How a nanobody meets the helix face of S-adenosylmethionine decarboxylase proenzyme, edit by edit

The residue to watch at this site is a glutamate on a helix of the target. It is negatively charged, yet it has mostly nonpolar company: an alanine from the binder's CDR1 and two phenylalanines from its CDR3 all rest against it. The target is the bacterial S-adenosylmethionine decarboxylase proenzyme, whose mature form supplies a building block for polyamine synthesis. The binder is a nanobody.

Target sequence: MGKALGRHILLELSGCPYALLNDVEYVRKSLLEAAERAQVTIISDSFNMFNPHGVSGMVIIAESHISIHTWPEYGYAAIDVFTCGDSALPERAVEYLVEAFQPEEYTTYVVKRGILREEIPQAACEIDTRRVSCAG
Starting nanobody: QVQLQESGGGLVQAGGSLRLSCAASGSISNIASMGWYRQAPGKQRELLASILSSGRTHYADSVKDRFTISRDNAKNTVYLQINSLKPEDTAVYYCNSFVKPEELPFTHYWGQGTQVTVSS

The two are predicted to dock like this:
């Protein structure tokens, strides 16, 4: 049973070629392809190129988002892939993004988001909790 | 393991052209991309062009109107056509492959390099 609403994969890319990280269209196309590989539904995207270098951008998906910020001057990119639902395959986005940006090293961190309490108070209304005024 | 052999470098006058070749051998089934880099004396190695296994290409801004990367899958060879050469293009040109071995992380493999010298 999925007790968490979503999975948030943080991807650290180090030692990437400058030219790949400093090309806004390449970055945009790479995130869009990553979203398709993750079998998520793309809603929209927005990407910005900074002067003299760097790209920040996001792809909004029905399942949440994929985002990136690049520091081409350090060969570094910070990526997050946040998906909900059982059909999304965010690991496939991560693998594609590693392939596309060709880092010397990379690291992932997986965070479960939206961990919800599943216990239902037994005494309906001694329900203690919090300003909840049970009729009772 | 992937082995890369470059060829096609040499001396050329400004405005001229060369075609560099890179043949890949060894464990080539897991190559995710191949590309060309260059390194001039005292500078960092820089990516010029790459081609993904899907066929998608990328070029550095400094060369995108003059250089063309292509691939012959039957020969496991990539080419870099380098046109309208300028003295600042003088460098050692390296072939690179980016490979995902089945139980290892993605890894770069490099050729020995081929010298391109552009005289004015």
């Amino acid at each position: 049973m999925g007790k968490a609403l979503g999975r948030h994969i943080l991807l650290e890319l180090s030692g990437c070629p400058y030219a790949l990280l400093n090309d806004v269209e390449y970055v945009r196309k790479s995130l869009l392809e990553a979203a398709e590989r993750a079998q998520v539904t793309i809603i929209s995207d927005s990407f910005n190129m900074f002067n003299p270098h760097g790209v920040s951008g996001m792809v909004i998906i029905a399942e949440s988002h994929i985002s990136i910020h690049t520091w081409p001057e350090y060969g570094y990119a910070a990526i997050d892939v946040f998906t909900c639902g059982d059909s999304a395959l965010p690991e496939r986005a991560v693998e594609y993004l590693v392939e596309a940006f060709q880092p010397e090293e990379y690291t992932t961190y997986v965070v479960k988001r939206g961990i919800l309490r599943e216990e239902i108070p037994q005494a309906a209304c001694e329900i203690d909790t919090r300003r909840v005024s049970c009729a009772g | 393991q992937v082995q890369l052999q470059e060829s096609g470098g040499g001396l050329v006058q400004a405005g001229g052209s060369l075609r560099l070749s890179c043949a890949a051998s060894g464990s080539i089934s897991n190559i995710a991309s191949m590309g060309w880099y260059r390194q001039a004396p005292g500078k960092q190695r820089e990516l010029l062009a790459s081609i993904l296994s899907s066929g998608r290409t990328h070029y550095a801004d400094s060369v995108k109107d003059r250089f063309t990367i292509s691939r012959d899958n039957a020969k496991n060879t990539v080419y870099l056509q380098i046109n309208s050469l300028k003295p600042e293009d003088t460098a050692v040109y390296y072939c690179n492959s980016f490979v995902k071995p089945e139980e290892l992380p993605f890894t770069h493999y490099w050729g020995q390099g081929t010298q391109v010298t552009v005289s004015s």

Residues are numbered sequentially along each chain as shown, not by an antibody scheme. The structures and the binding effects below are all computed: sensible guesses from a model, presumably, but not measurements.

That glutamate is Glu99. Around it lie Val98, Tyr96 and Glu95 on the same stretch of target helix, with Gln102 and Pro103 in the loop that follows. A second patch, made of Ala19, Leu20, Asp23, Tyr26 and Ser30, faces CDR2. In the starting nanobody, Phe98 and Phe106 covered the Glu99 side. Arg56 and His58 covered the second patch, with hydrogen bonds as well as contacts. "The parent sequence" below always means the best design so far.

1. The first variant carried p.Glu103Val and p.Phe106Tyr, both in CDR3. Its predicted affinity was higher than that of the parent sequence, so both edits were carried forward. Residue 103 had no lasting contact with the target before or after. Phe106 had rested against the target's Glu95, Val98, Glu99 and Tyr106. The new tyrosine kept all of these but Glu95, reached Val132, and formed a hydrogen bond to Glu99. A ring that also carries a polar hydroxyl plausibly suits a spot where nonpolar and charged residues meet, but the two edits were not tested apart.

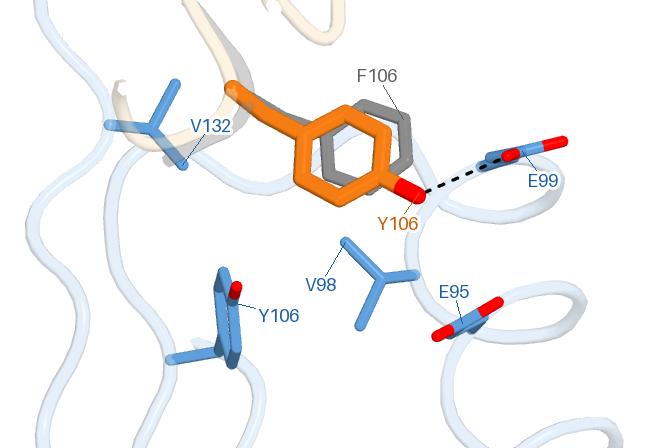
Close-up of p.Phe106Tyr, with the old side chain in gray, the new one in orange, and the target's Glu95, Val98, Glu99, Tyr106 and Val132 in blue. Each close-up shows one of several predicted models, with close polar atoms joined by dashes; the text follows the consensus of the predictions, so the two can differ.

2. The next variant combined p.Arg56Met in CDR2 with p.Phe98Ile in CDR3. Together they were expected to reduce affinity severely, and the parent sequence stayed in place. In the parent, Arg56 lay against the target's Tyr26 and Lys29 and hydrogen-bonded to Tyr96, while Phe98 covered Val98, Glu99, Gln102, Pro103 and Val132. With both changed, the model could no longer settle on where the nanobody sits, so there are no new contacts to compare. One edit removed a charge and the other an aromatic ring. Either loss could matter, and this pair cannot say which did.

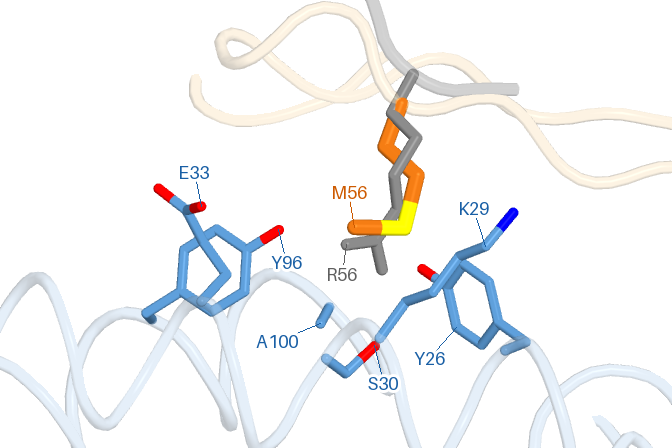
Close-up of p.Arg56Met, with the target's Tyr26, Lys29, Ser30, Glu33, Tyr96 and Ala100 drawn.

3. Here p.Leu52Val in CDR2 was paired with p.Phe98Ala in CDR3. Predicted affinity was far lower, and neither edit was kept. Leu52 had touched the target's Ala100, and Phe98 had its broad contact with Val98, Glu99, Gln102, Pro103 and Val132. Once again the model gave no dependable placement for the variant. Alanine is much smaller than phenylalanine and would probably leave much of that surface uncovered, though the shorter side chain at 52 may have added to the damage.

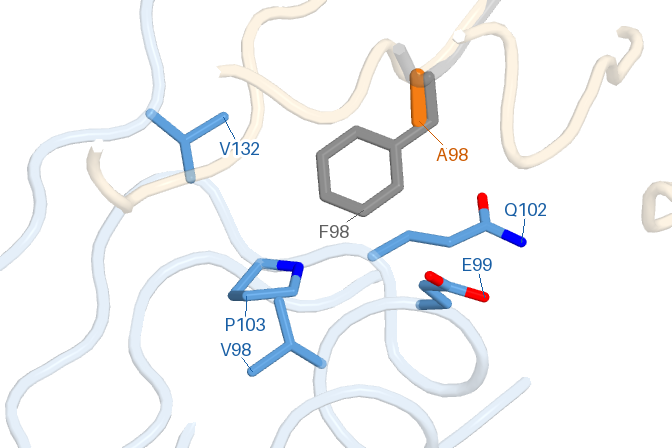
Close-up of p.Phe98Ala, laid onto the earlier design's pose, with the target's Val98, Glu99, Gln102, Pro103 and Val132 drawn.

4. A single edit followed, p.Pro105Val in CDR3. It was expected to reduce affinity, and the parent sequence was retained. Pro105 had rested against the target's Arg130, and Val105 made no lasting contact. Both side chains are small and nonpolar, so the loss of that one contact is only a thin explanation for the result.

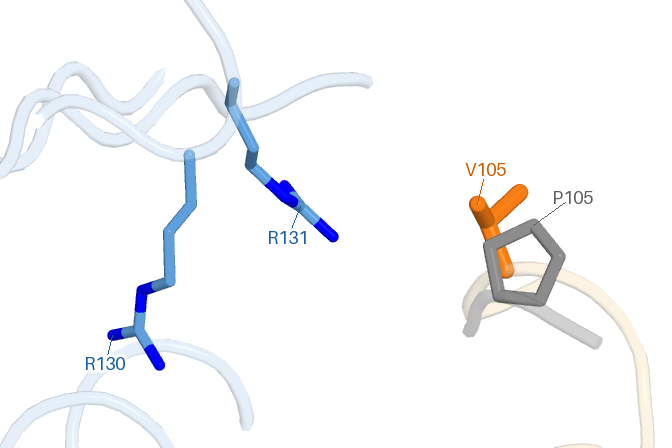
Close-up of p.Pro105Val, with the target's Arg130 and Arg131 drawn.

5. Two neighbors in CDR2 changed together: p.Arg56Leu and p.Thr57Ile. This variant was expected to enhance affinity, and it became the new parent sequence. Leu56 still lay against the target's Tyr26 and Lys29 but gave up arginine's hydrogen bond to Tyr96. The binder's Ser54, itself unedited, now made a hydrogen bond to Tyr96 and rested against it. Ile57 came only loosely near Tyr26, where Thr57 had made no lasting contact. A likely reason for the gain is that an uncharged side chain sits more easily beside the positive Lys29. The share due to residue 57 is unknown.

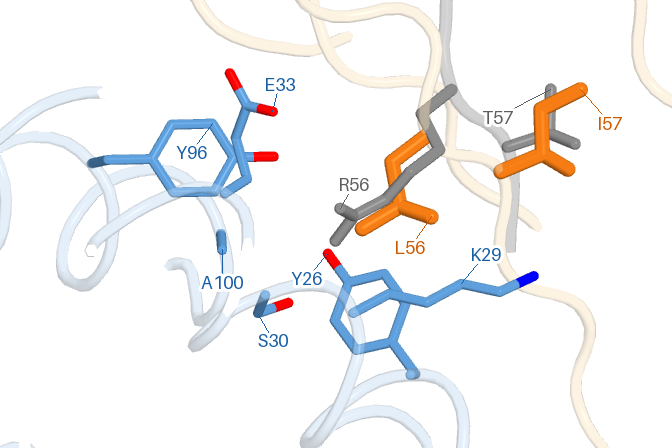
Close-up of p.Arg56Leu and p.Thr57Ile, with the target's Tyr26, Lys29, Ser30, Glu33, Tyr96 and Ala100 drawn.

6. Attention returned to CDR3 with p.Phe98Leu and p.Lys100Arg. Predicted affinity was lower, and the parent sequence was unchanged. Leu98 kept only a loose hold on the target's Glu99 and Gln102, where Phe98 had also covered Val98, Pro103 and Val132. Arg100 stayed against Glu99 and formed a salt bridge with it. Meanwhile the binder's His108 lost both its contact with Gln102 and its hydrogen bond to that residue's backbone. The added salt bridge evidently did not make up for the other losses, perhaps because leucine lacks the broad, flat ring of phenylalanine.

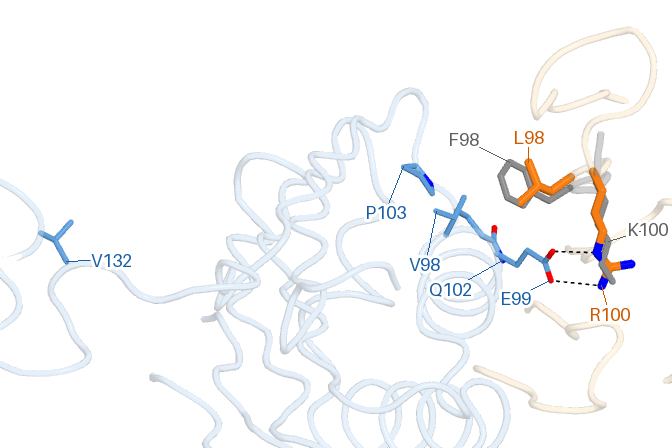
Close-up of p.Phe98Leu and p.Lys100Arg, with the target's Val98, Glu99, Gln102, Pro103 and Val132 drawn.

7. This variant had one edit, p.Phe98Ile. Predicted affinity fell drastically, and the edit was dropped. Phe98 had again been covering the target's Val98, Glu99, Gln102, Pro103 and Val132, and with isoleucine the model lost a reliable placement altogether. Isoleucine is nonpolar too, so greasiness alone does not seem to be enough, and the aromatic ring probably matters. With no other edit present, the loss belongs to this one. It also shows that the same change could account for much of the harm in variant 2, though the parent sequence was different there.

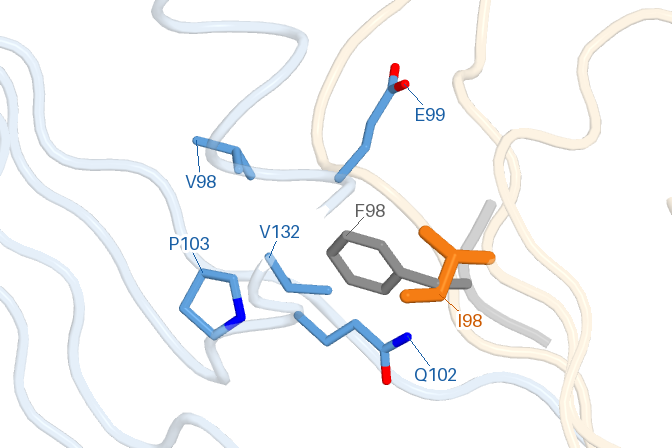
Close-up of p.Phe98Ile, with the target's Val98, Glu99, Gln102, Pro103 and Val132 drawn.

8. The edits here were p.Ser33Pro in CDR1 and p.Thr107Ile in CDR3. The pair was expected to reduce affinity greatly, and the parent sequence was kept. Ser33 had been only loosely near the target's Gln102, while Pro33 rested against Glu99. Thr107 had touched Ser133, and Ile107 made no lasting contact. Elsewhere the binder's Ala32 came away from Glu99, and its Tyr106 lost the hydrogen bond to the same residue. New contacts from Tyr37, Leu52 and Ser53 did not offset this. Replacing a polar threonine beside a polar serine may have hurt, but the pair leaves the blame undivided.

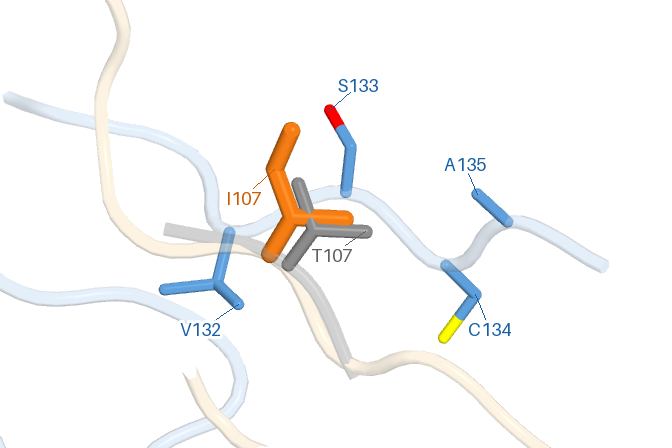
Close-up of p.Thr107Ile, with the target's Val132, Ser133, Cys134 and Ala135 drawn.

9. In the next variant p.Ser54Thr in CDR2 joined p.Pro105Val in CDR3. Predicted affinity was lower, and nothing was carried forward. Ser54 had hydrogen-bonded to the target's Tyr96 and rested against it, whereas Thr54 was only loosely near Tyr96 and Arg37. Residue 105 stayed at the fringe of Arg131 and Ser133 either way, and the binder's Thr107 gained a hydrogen bond to Ser133. The weaker hold on Tyr96 may have contributed. But p.Pro105Val had also lowered predicted affinity on its own, so threonine at 54 cannot be held responsible.

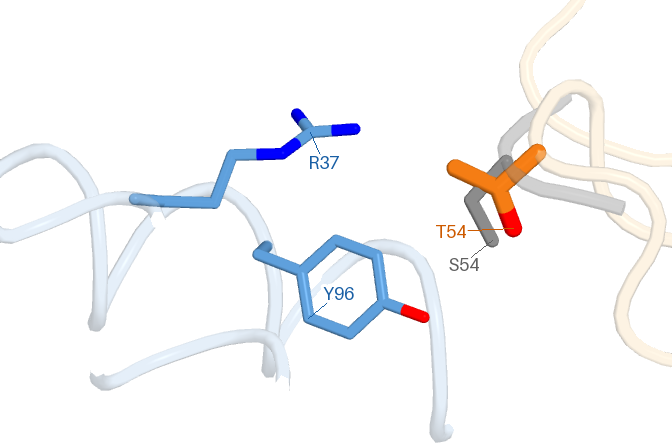
Close-up of p.Ser54Thr, with the target's Arg37 and Tyr96 drawn.

10. Two earlier positions were then revisited with p.Leu56Lys and p.Tyr106Phe. Predicted affinity was much lower, and the parent sequence remained. Leu56 had rested firmly against the target's Tyr26 and Lys29, while Lys56 only grazed Lys29, Glu33 and Tyr96. Phe106 still covered Glu95, Val98, Glu99 and the target's Tyr106, but without the hydroxyl the hydrogen bond to Glu99 was gone. Ser54 also lost its hold on Tyr96, and Leu52 its contact with Ala100. Placing a positive lysine near the target's own Lys29 is a plausible source of trouble, though the edits were not separated.

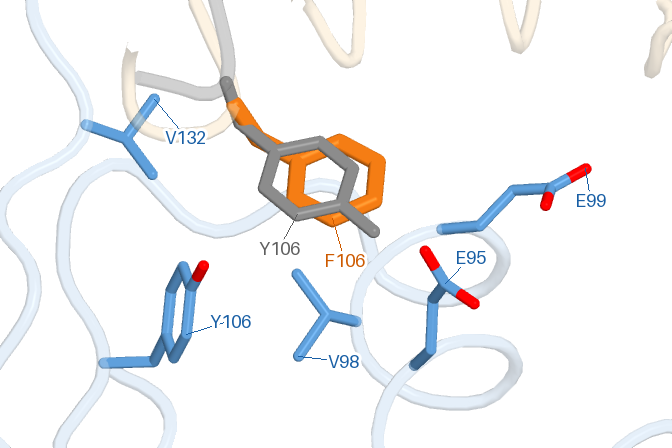
Close-up of p.Tyr106Phe, with the target's Glu95, Val98, Glu99, Tyr106 and Val132 drawn.

11. This time p.Phe98Leu was tried without a partner. It was expected to reduce affinity, and phenylalanine was kept. Leu98 stayed only loosely near the target's Glu99, Gln102 and Val132, and His108 again lost its contact with Gln102 and the hydrogen bond to its backbone. Tyr37 gained a hydrogen bond to Gln102, but Lys100 ended up close to the target's Arg37, which has the same charge. Leucine probably covers too little of this surface. The result also shows that the leucine edit alone is enough to lower predicted affinity, with no need to blame Arg100 in variant 6.

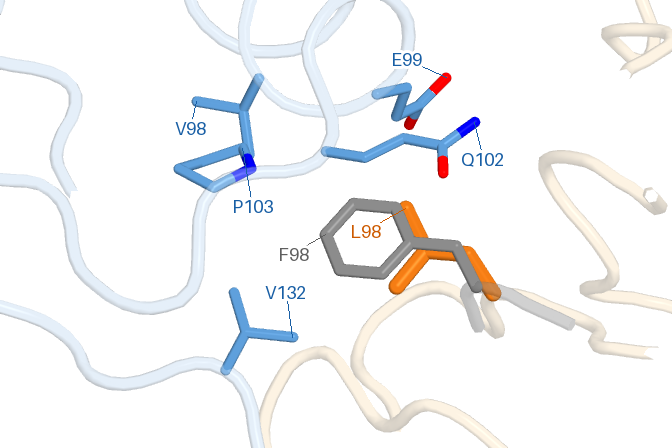
Close-up of p.Phe98Leu alone, with the target's Val98, Glu99, Gln102, Pro103 and Val132 drawn.

12. This variant brought p.Ser33Leu in CDR1 and p.His58Lys in CDR2. It was expected to reduce affinity drastically, so both edits were discarded. His58 had been well embedded: it touched the target's Ala19, Leu20, Asp23 and Tyr26, with hydrogen bonds to Asp23 and to the backbone of Ala19. The model found no trustworthy placement for the variant. A lysine might have been expected to pair with the negative Asp23, but its long, charged chain may fit poorly beside Leu20 and Tyr26. The larger, greasier residue at 33 could equally be at fault.

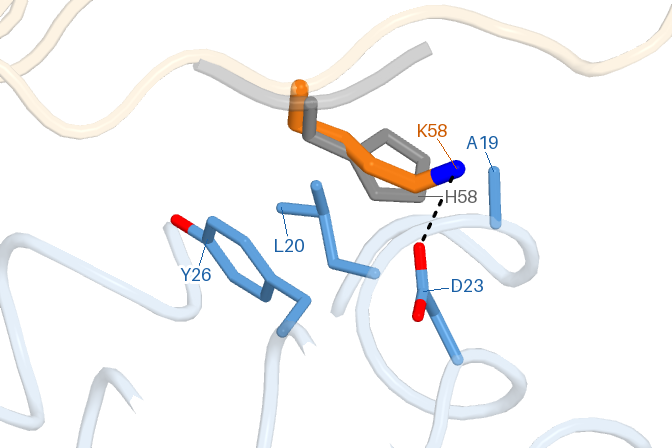
Close-up of p.His58Lys, with the target's Ala19, Leu20, Asp23 and Tyr26 drawn.

13. A lone edit came next at a familiar CDR3 position, p.Tyr106Lys. Predicted affinity was higher, and this variant became the parent sequence. The contacts do not readily explain why. Tyr106 had touched the target's Val98, Glu99, Tyr106 and Val132, hydrogen-bonded to Glu99, and shared a backbone hydrogen bond with Ser133. Lys106 made no lasting contact at all. Elsewhere Leu56 reached Ser30, Lys100 reached Val98 and Pro101 reached Glu104, while Leu47, His58 and Phe98 each gave something up. These shifts are modest beside what was lost at 106, so the cause stays open.

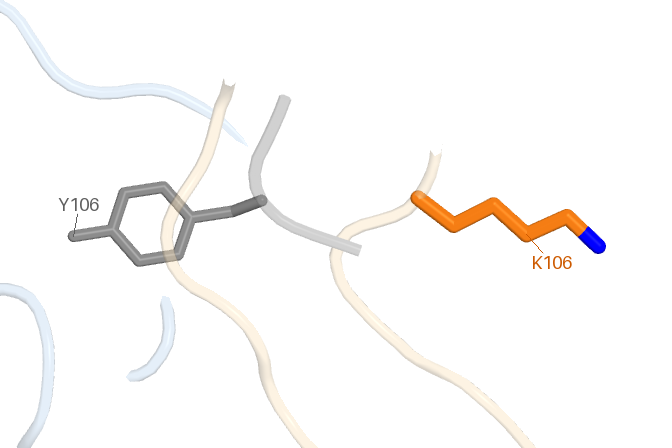
Close-up of p.Tyr106Lys, with the old binder laid onto the new pose and no target residue close enough to be drawn.

14. The following variant paired p.Ser54Ala in CDR2 with p.Phe98Trp in CDR3. Predicted affinity was essentially unchanged, and the parent sequence was kept. Ala54 lost the hydrogen bond to the target's Tyr96 and was left only loosely near it. Trp98 held Glu99, Gln102 and Pro103, added Val98, and formed hydrogen bonds to the backbones of Gln102 and Pro103. Another large aromatic ring seems able to do phenylalanine's job here. A small loss at 54 and a small gain at 98 may have canceled, but the pair cannot show it.

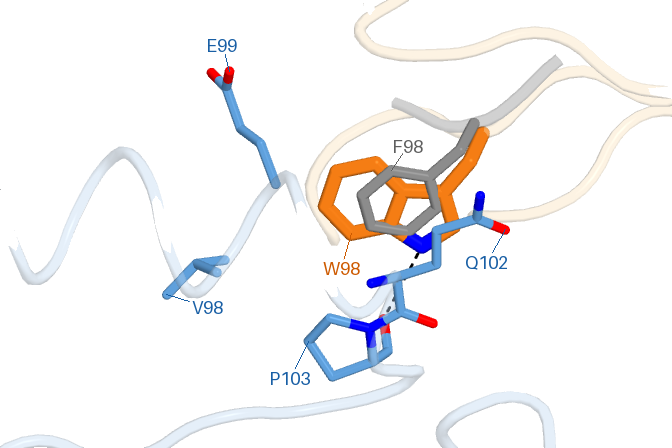
Close-up of p.Phe98Trp, with the target's Val98, Glu99, Gln102 and Pro103 drawn.

15. Then came p.Ser54Thr with p.His58Asn, both in CDR2. No real change in affinity was predicted, and the parent sequence stood. Thr54 kept both the hydrogen bond to the target's Tyr96 and the contact with it. Asn58 still touched Ala19, Leu20 and Tyr26 and hydrogen-bonded to Asp23 and to the backbone of Ala19. Asparagine is smaller than histidine but also polar and uncharged, which may be why the swap was tolerated.

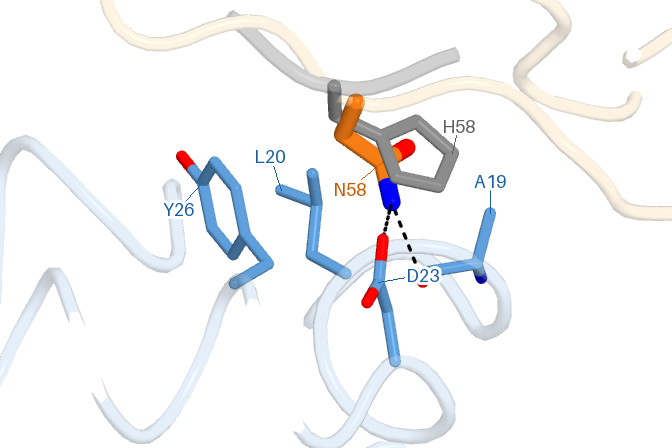
Close-up of p.His58Asn, with the target's Ala19, Leu20, Asp23 and Tyr26 drawn.

The best design overall was the one from variant 13. It carries p.Arg56Leu, p.Thr57Ile, p.Glu103Val and, relative to the start, p.Phe106Lys. Its predicted affinity is far higher than that of the starting nanobody, and the model places it with confidence.

Best design: QVQLQESGGGLVQAGGSLRLSCAASGSISNIASMGWYRQAPGKQRELLASILSSGLIHYADSVKDRFTISRDNAKNTVYLQINSLKPEDTAVYYCNSFVKPEVLPKTHYWGQGTQVTVSS

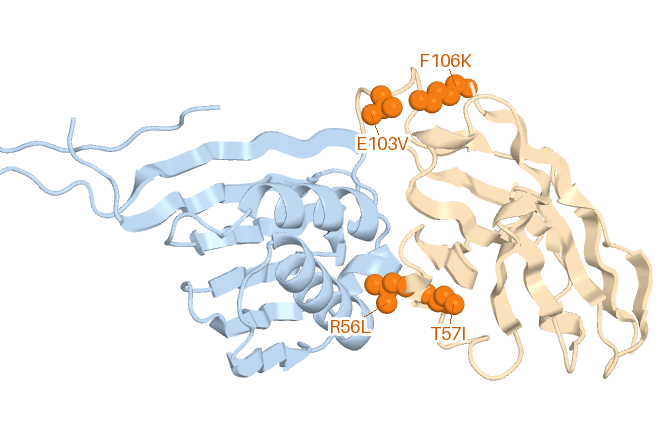
The whole complex, with the target in pale blue, the binder in pale orange, and the side chains that differ from the start shown as orange spheres.

What does this target want from a binder? The clearest signal is at position 98, where the predictions favor a large aromatic side chain over Glu99, Gln102 and Pro103. Leucine and isoleucine each lowered predicted affinity on their own, alanine did badly alongside another edit, and tryptophan held level in a pair. At 56, beside Tyr26 and Lys29, they favor uncharged leucine. Lysine there came with a large drop, though never alone. Position 58 appears to want a compact polar group that can hydrogen-bond to Asp23, with histidine or asparagine both acceptable and lysine best avoided, again on paired evidence.

Near Glu99, a positive residue at 100 makes sense, and lysine forms a salt bridge there in the best design. Position 54 looks forgiving. Proline is the safer choice at 105, and serine at 33 and threonine at 107 are best left alone, though the evidence for those last two comes only from pairs. Position 106 is the caution: lysine was favored there without touching the target, so more contact does not always mean higher predicted affinity.